Mutating a nanobody against a phage head-tail adapter protein

Our starting design was a nanobody of 113 residues, modelled against the strands and loops of a phage head-tail adapter protein from Coriobacteriia. Every structure and binding outcome here was computed, and none was measured.

The target sequence was: MQGEQVTVIRRTAKRDELGEPAGFTEEREQVENVVVYPGATADLAASRPEGVTVAFTLCFPKSYEGELRGCSVLVRGVEHKVVGDPQRYAPENTPGDWNLTAEVSRTDG

The nanobody began as: EVQLVESGGGVVQPGGSLRLSCVASRISYRLPFMAWYRQTPGNQRDWLATILYPGAASYADSVKGRFTVSRDNAKNTVYLQMNSLRPEDTALYYCRDGGGGYWGQGTLVTVSS

Structure prediction before any mutation:
């Protein structure tokens, strides 16, 4: 299966000079060749917080070097939140094209 | 430490098929990815295929289209389906835990008329 394009969205809160909330800085990056799997396996469901439903499990290619913790991902045009802090394996230990698996949940619930 | 056990090797005629299995045990977490290699006497181990959890697969050009890697995540098992086997596929086949760098003992595949 060939991967598909997703968009990674990173939002960073801003504060004014008085320390008050002042909106967000938003960065968007299109990432090619992400393999998208529906849902999650049963072995992951027992470790999730109650109420979190994994919509997709995504495999990111080695060419993507960004950090996913705290990010959102547009999958087929719909925004999802990255679950936890996905970690990549070092490229020298991972022959093949993909080295990072991330679970994402729907933002609406 | 992680233990990897390959099985399913044997003797098969050219054009035949075999399905290899690699079962992982003594693990405290989901294996992130597994890889298959093969080795002939006097040579280095050659990479064949890698499968990243939950199922993204990459292949070496020499086996693309003939071999398929898959995994059963509930059983911590990775499979290598080998079709259209040729005499040059004769080798000792190993699985490797990509995260910890552990190797199995190998399973012998002989393709011979």
């Amino acid at each position: 299966m060939q991967g598909e394009q997703v968009t990674v969205i990173r939002r960073t809160a801003k504060r004014d000079e008085l320390g008050e909330p002042a909106g967000f800085t938003e960065e968007r990056e299109q990432v090619e060749n992400v393999v998208v799997y529906p849902g999650a396996t049963a072995d992951l469901a027992a470790s999730r917080p109650e109420g979190v439903t994994v919509a997709f499990t995504l495999c990111f290619p080695k060419s993507y070097e960004g950090e996913l913790r705290g990010c959102s991902v547009l999958v087929r045009g719909v925004e999802h939140k990255v679950v936890g802090d996905p970690q990549r394996y070092a490229p020298e230990n991972t022959p093949g094209d993909w080295n990072l698996t991330a679970e994402v949940s729907r933002t609406d619930g | 430490e992680v233990q990897l056990v390959e099985s399913g090797g044997g003797v098969v005629q050219p054009g035949g098929s075999l399905r290899l299995s690699c079962v992982a045990s003594r693990i405290s977490y989901r294996l992130p990815f597994m890889a298959w290699y093969r080795q002939t006497p006097g040579n280095q181990r050659d990479w064949l295929a890698t499968i990243l959890y939950p199922g993204a697969a990459s292949y070496a050009d020499s086996v693309k289209g003939r071999f398929t890697v898959s995994r059963d995540n509930a059983k911590n098992t990775v499979y290598l389906q080998m079709n259209s086997l040729r005499p040059e596929d004769t080798a000792l086949y190993y699985c490797r835990d990509g995260g910890g760098g552990y190797w199995g003992q190998g399973t012998l595949v002989t393709v011979s008329s």

I number residues sequentially along each chain, without an antibody scheme. Most of the initial contact came from the binder's second binding loop, CDR2. Its Leu52 and Ala56 lay against target Cys59 and Trp98, and its Pro54 against target Tyr37 and Thr57. The backbone of binder Tyr53 hydrogen-bonded to target Thr101, and that of Gly55 and Ala56 to target Tyr37. Binder Thr50, Ser58 and the framework residue Trp47 met the target loop from Pro95 to Asp97, while Pro32 and Phe33 in CDR1 leaned on target Tyr89. Each trial made one mutation in the best design so far.

The first trial, T50S in CDR2, was predicted to outperform the starting design. Both threonine and serine hydrogen-bonded to the backbone of target Pro95, but serine, a methyl group smaller, no longer packed against that proline. Binder Tyr53 also lost its packing against target Thr101. The methyl may have crowded the target loop more than it helped. Ser50 was carried forward.

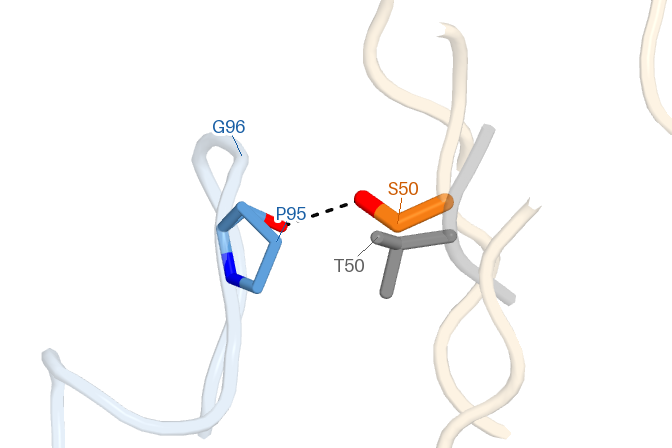
T50S beside target Pro95 and Gly96, with the old side chain in gray, the new one in orange and the target's residues in blue. Each close-up shows one of several predicted models, with close polar atoms joined by dashes; the discussion ignores those that don't recur across predictions.

For F33Y in CDR1, the computed verdict was about neutral for binding. Phenylalanine rested on target Thr94 and Pro95. Tyrosine kept both contacts, reached target Tyr89 and hydrogen-bonded to the Pro95 backbone. A hydroxyl must shed water to make such a bond, which may have cancelled the gain. Phe33 stayed.

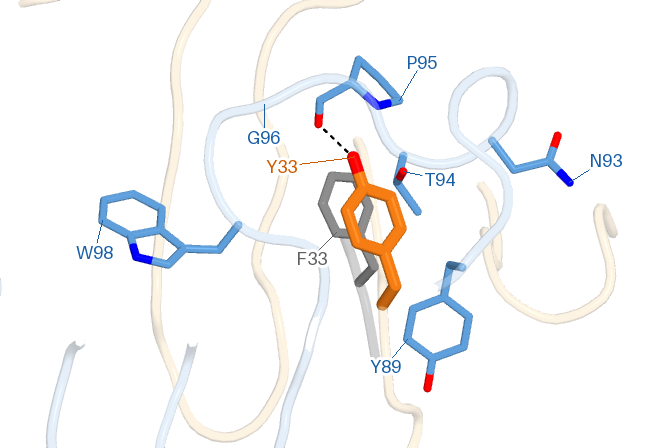
F33Y with target Tyr89, Thr94, Pro95 and their neighbors.

G99E in CDR3 made a binder expected to be superior to the best design so far. Glycine had no consistent contact with the target, and glutamate only grazed target Tyr89 and Asn93. Such faint contacts did not explain the gain. Glu99 was kept alongside Ser50.

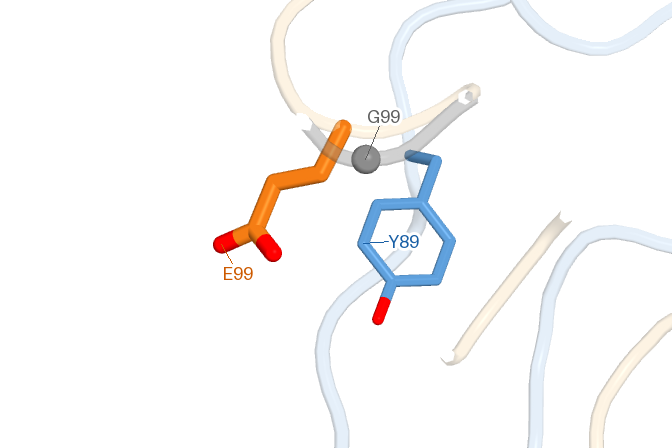
G99E near target Tyr89.

The binder bearing G55L in CDR2 was predicted to stick far less well than the best design so far. Glycine had hydrogen-bonded through its backbone to target Tyr37, and with leucine the binder could not be placed reliably. Glycine needs little room and allows backbone angles that other residues resist, and either property might have mattered here.

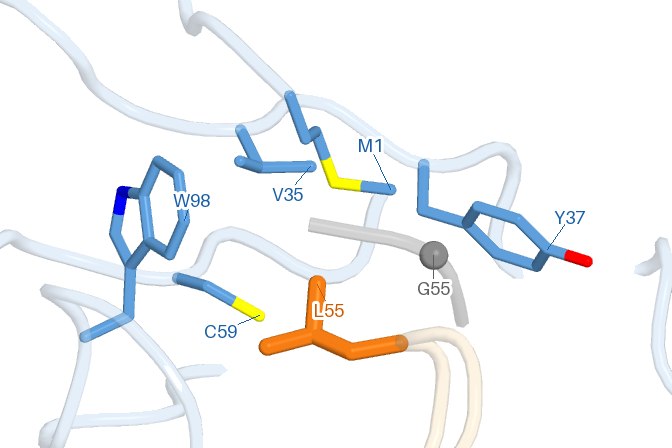
G55L among target Val35, Tyr37, Cys59 and Trp98.

Y53L, also in CDR2, appeared to impair predicted binding severely. At this stage the tyrosine lay against target Thr41 and Asp43 and hydrogen-bonded to the backbone of target Ala42, while its own backbone bonded to target Thr101. The leucine variant gave no trustworthy arrangement. A shorter, branched side chain with no hydroxyl presumably could not stand in on this polar surface.

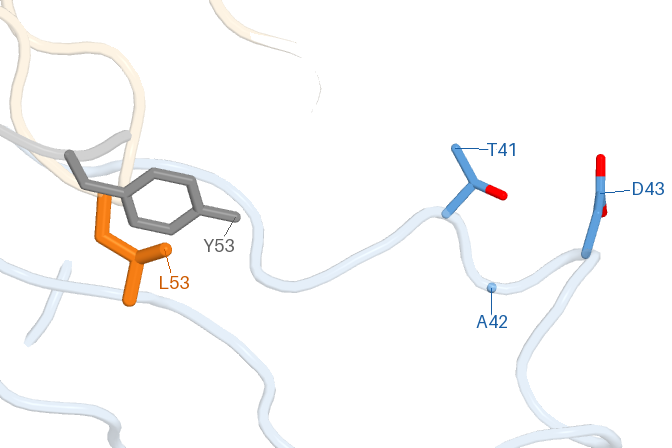
Y53L beside target Thr41, Ala42 and Asp43.

S58L in CDR2 was computed to underperform the best design so far by a wide margin. Serine sat against target Gly96 and hydrogen-bonded to target Trp98 and the backbone of Asp97. With leucine, the binder's position became uncertain. Leucine is bulkier and its side chain cannot hydrogen-bond, so it probably suited this close, polar spot poorly.

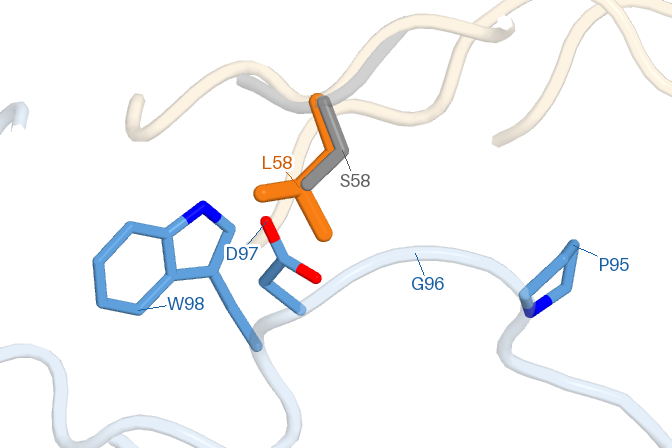
S58L, with the variant laid onto the earlier design's pose, beside target Pro95, Gly96, Asp97 and Trp98.

R30Y in CDR1 came out roughly neutral for modelled binding. Arginine only brushed target Ala42 and Asp43, and tyrosine found no lasting partner, so there seemed to be little to lose or gain. The best design so far still carried just T50S+G99E.

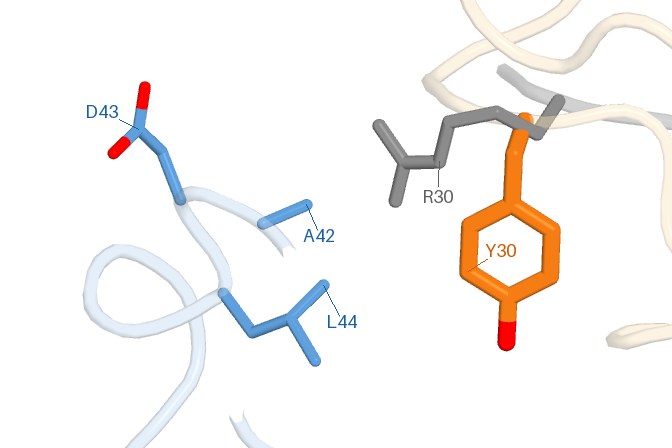
R30Y near target Ala42, Asp43 and Leu44.

P32I in CDR1 gave a binder predicted to be superior to the best design so far. Isoleucine rested on target Tyr89 as proline had, while binder Leu52 lost its contact with that ring. New hydrogen bonds appeared in CDR3, from binder Arg96 to the backbone of target Glu92, and from the backbone of binder Gly98 to target Asn93. Replacing a rigid proline may have let the loops settle against this helical part of the target. Notice that the new contacts lay outside the mutated loop. Ile32 was carried forward.

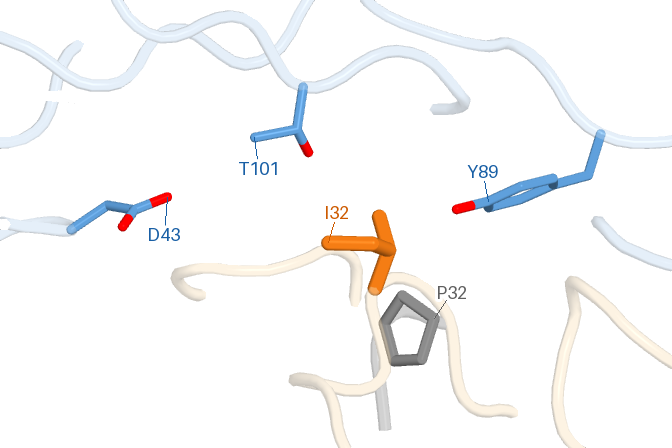
P32I with target Asp43, Tyr89 and Thr101.

With S50T, which restored the original CDR2 residue, the binder was expected to hold the target far more weakly than the best design so far. Threonine kept the hydrogen bond to the backbone of target Pro95 and packed against it again. However, the new bonds from binder Arg96 and Gly98 disappeared, as did the contact of binder Leu52 with target Leu100. The extra methyl plausibly shifted how the whole binder sat.

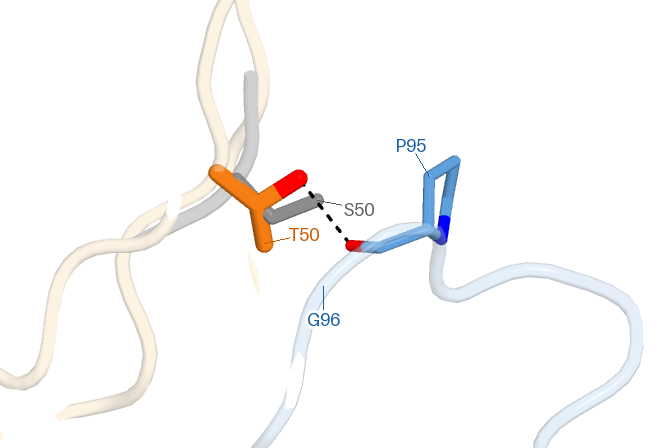
S50T beside target Pro95 and Gly96.

F33Y, tried now next to Ile32, appeared to impair binding in the prediction. As before, tyrosine added contact with target Tyr89 and a hydrogen bond to the Pro95 backbone. This time binder Arg96 moved its bond from the backbone of target Glu92 to that of Asn93, and binder Gly98 lost its bond to Asn93, although binder Arg30 gained contact with target Leu44. A once neutral mutation may have become costly because there were now CDR3 bonds to disturb.

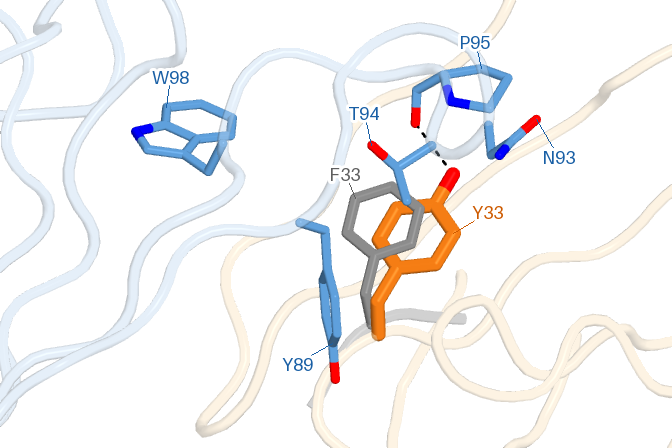
F33Y among target Tyr89, Asn93, Thr94, Pro95 and Trp98.

I32F in CDR1 was predicted to underperform the best design so far. Isoleucine packed against target Tyr89 alone, whereas phenylalanine also reached target Leu44 and Thr101. The contacts did not account for the loss, though the larger ring may have fitted less comfortably.

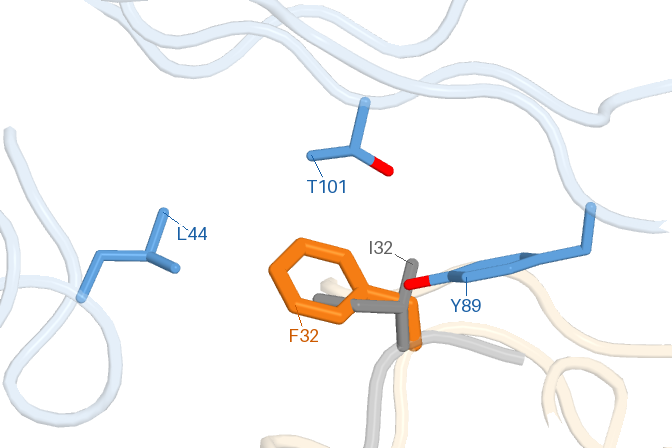
I32F with target Leu44, Tyr89 and Thr101.

For G98Q in CDR3, the computed verdict was strongly destabilizing for binding. Glycine had bonded through its own backbone to target Asn93. Glutamine instead bonded to the backbone of Asn93 and lay against target Pro95. Meanwhile binder Phe33 lost its contact with Pro95, and binder Arg96 its bond to target Glu92. The added side chain seemed to gain its contacts at its neighbors' expense.

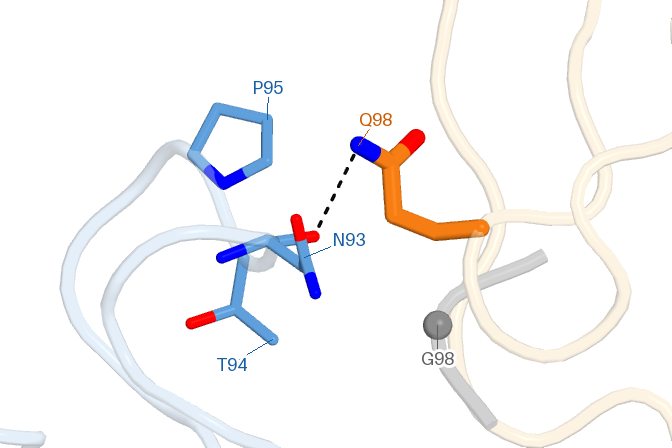
G98Q beside target Asn93, Thr94 and Pro95.

Y53F in CDR2 left the binder far inferior to the best design so far in predicted binding. Tyrosine by now lay against target Thr57 and Thr101, with its backbone still bonded to Thr101. Removing only the hydroxyl left no dependable model of the complex. Together with Y53L, this suggested that the hydroxyl mattered, although the contacts at this stage showed no partner for it.

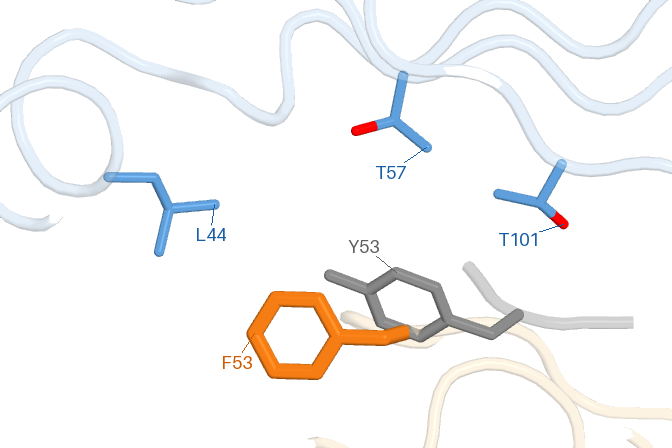
Y53F near target Leu44, Thr57 and Thr101.

The binder bearing G55W was expected to stick much less well than the best design so far. Where glycine had held the CDR2 backbone against target Tyr37, tryptophan yielded no convincing placement. An aliphatic and an aromatic side chain had now fared alike, pointing to a limit on space or backbone shape.

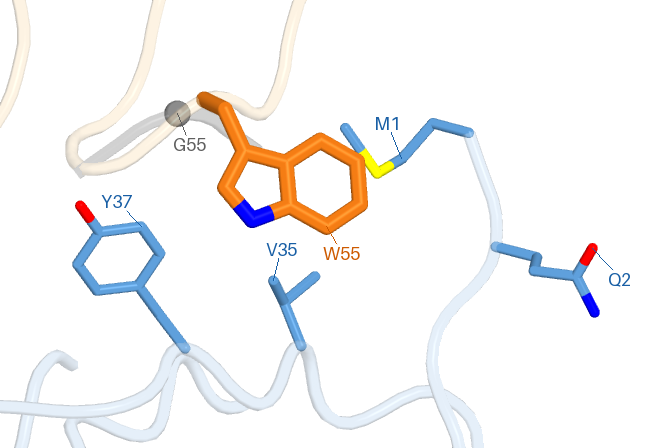
G55W among target Met1, Gln2, Val35 and Tyr37.

E99F in CDR3 appeared to weaken modelled binding greatly. Glutamate had by now settled against target Tyr89. One might imagine phenylalanine stacking on that ring, but the variant could not be positioned with confidence. The site perhaps favored a flexible, polar side chain that could keep its tip in water.

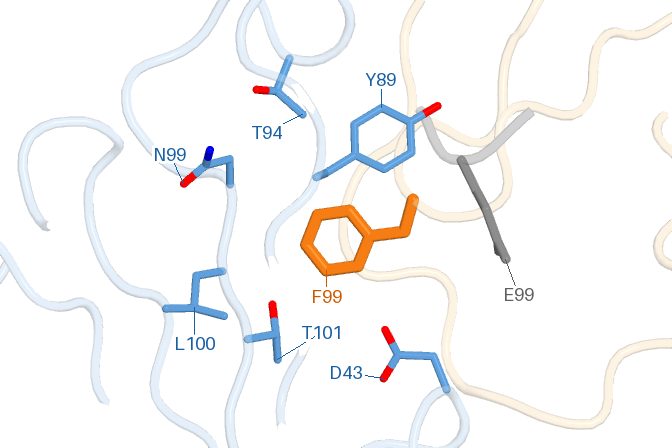
E99F with target Tyr89, Thr94, Leu100 and nearby residues.

E99Y, at the same position, was computed to underperform the best design so far. Tyrosine preserved the contact with target Tyr89, but binder Gly98 lost its backbone bond to target Asn93. The setback was smaller than with phenylalanine, consistent with a preference for polarity here.

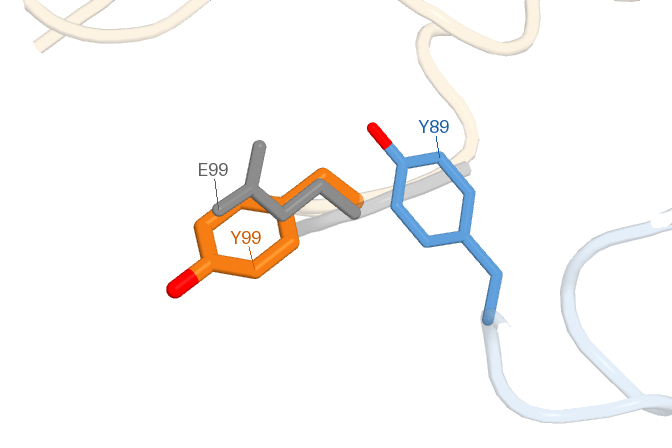
E99Y beside target Tyr89.

S58N in CDR2 was predicted to destabilize binding severely. Like serine, asparagine touched target Gly96 and bonded to the backbone of Asp97. It added packing against target Asp97 and Trp98 and a further bond to Asp97, but lost the hydrogen bond to Trp98. Taken with S58L, this suggested that the site needed serine's small size and well-placed hydroxyl, and that polarity alone was not enough.

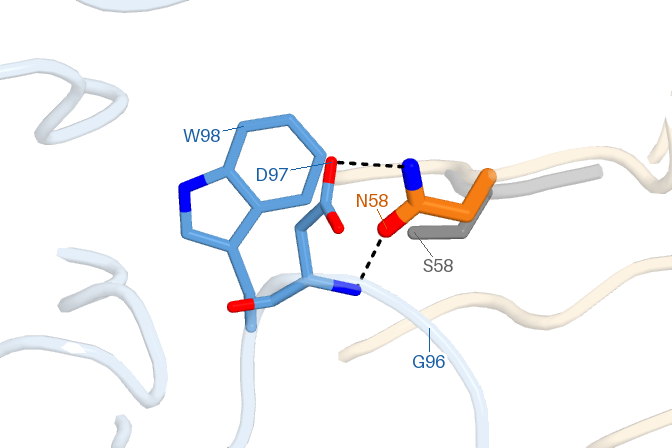
S58N beside target Gly96, Asp97 and Trp98.

S50R in CDR2 made a binder expected to be far inferior to the best design so far. Serine had hydrogen-bonded to the backbone of target Pro95, and with arginine no reliable bound arrangement emerged. Where even threonine seemed too large, a long, charged side chain probably had no room.

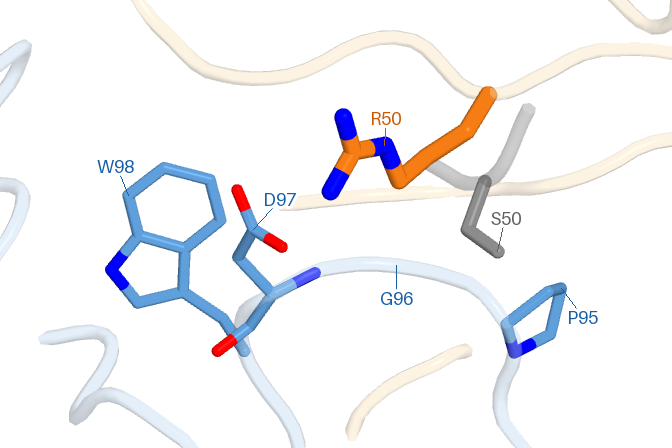
S50R near target Pro95, Gly96, Asp97 and Trp98.

The best design overall was therefore T50S+G99E+P32I. It was predicted to bind far better than the starting design, and its interface was modelled with confidence.

Its sequence was: EVQLVESGGGVVQPGGSLRLSCVASRISYRLIFMAWYRQTPGNQRDWLASILYPGAASYADSVKGRFTVSRDNAKNTVYLQMNSLRPEDTALYYCRDGEGGYWGQGTLVTVSS

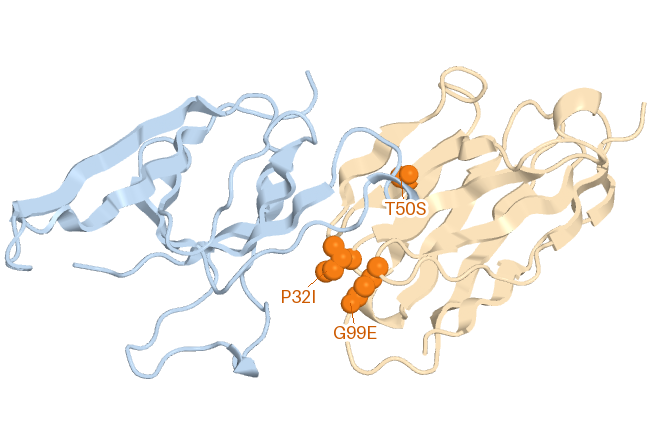
The whole final complex, with the target in pale blue, the binder in pale orange and the side chains changed by T50S+G99E+P32I as orange spheres.

So what did this target want from a binder? The predictions favored a close-fitting CDR2 as the core of the interface. Binder Leu52, Pro54 and Ala56, which were never varied, supplied nonpolar packing across target Val35, Tyr37, Thr57, Cys59 and Trp98. Around them, the binder did best with tyrosine at 53, glycine at 55, and serines at 50 and 58, whose small side chains suited the target loop from Pro95 to Trp98.

Outside CDR2, the predictions favored a branched, nonpolar Ile32 and a polar Glu99 against target Tyr89, and Phe33 against target Thr94 and Pro95, with framework Trp47 also on that proline. They favored glycine at binder position 98, which joined Arg96 in hydrogen-bonding to the target's helical Glu92 and Asn93. Binder Arg30 formed a salt bridge with target Glu103 in the final model, though replacing it earlier had made little difference.

The changes to avoid were added bulk at binder positions 50, 55, 58 and 98, aromatic rings at 32 and 99, a hydroxyl added at 33, and the loss of one at 53. Several mutations made more contacts locally and still fared worse, so the predictions favored side chains that fitted their own site while leaving the surrounding hydrogen bonds intact.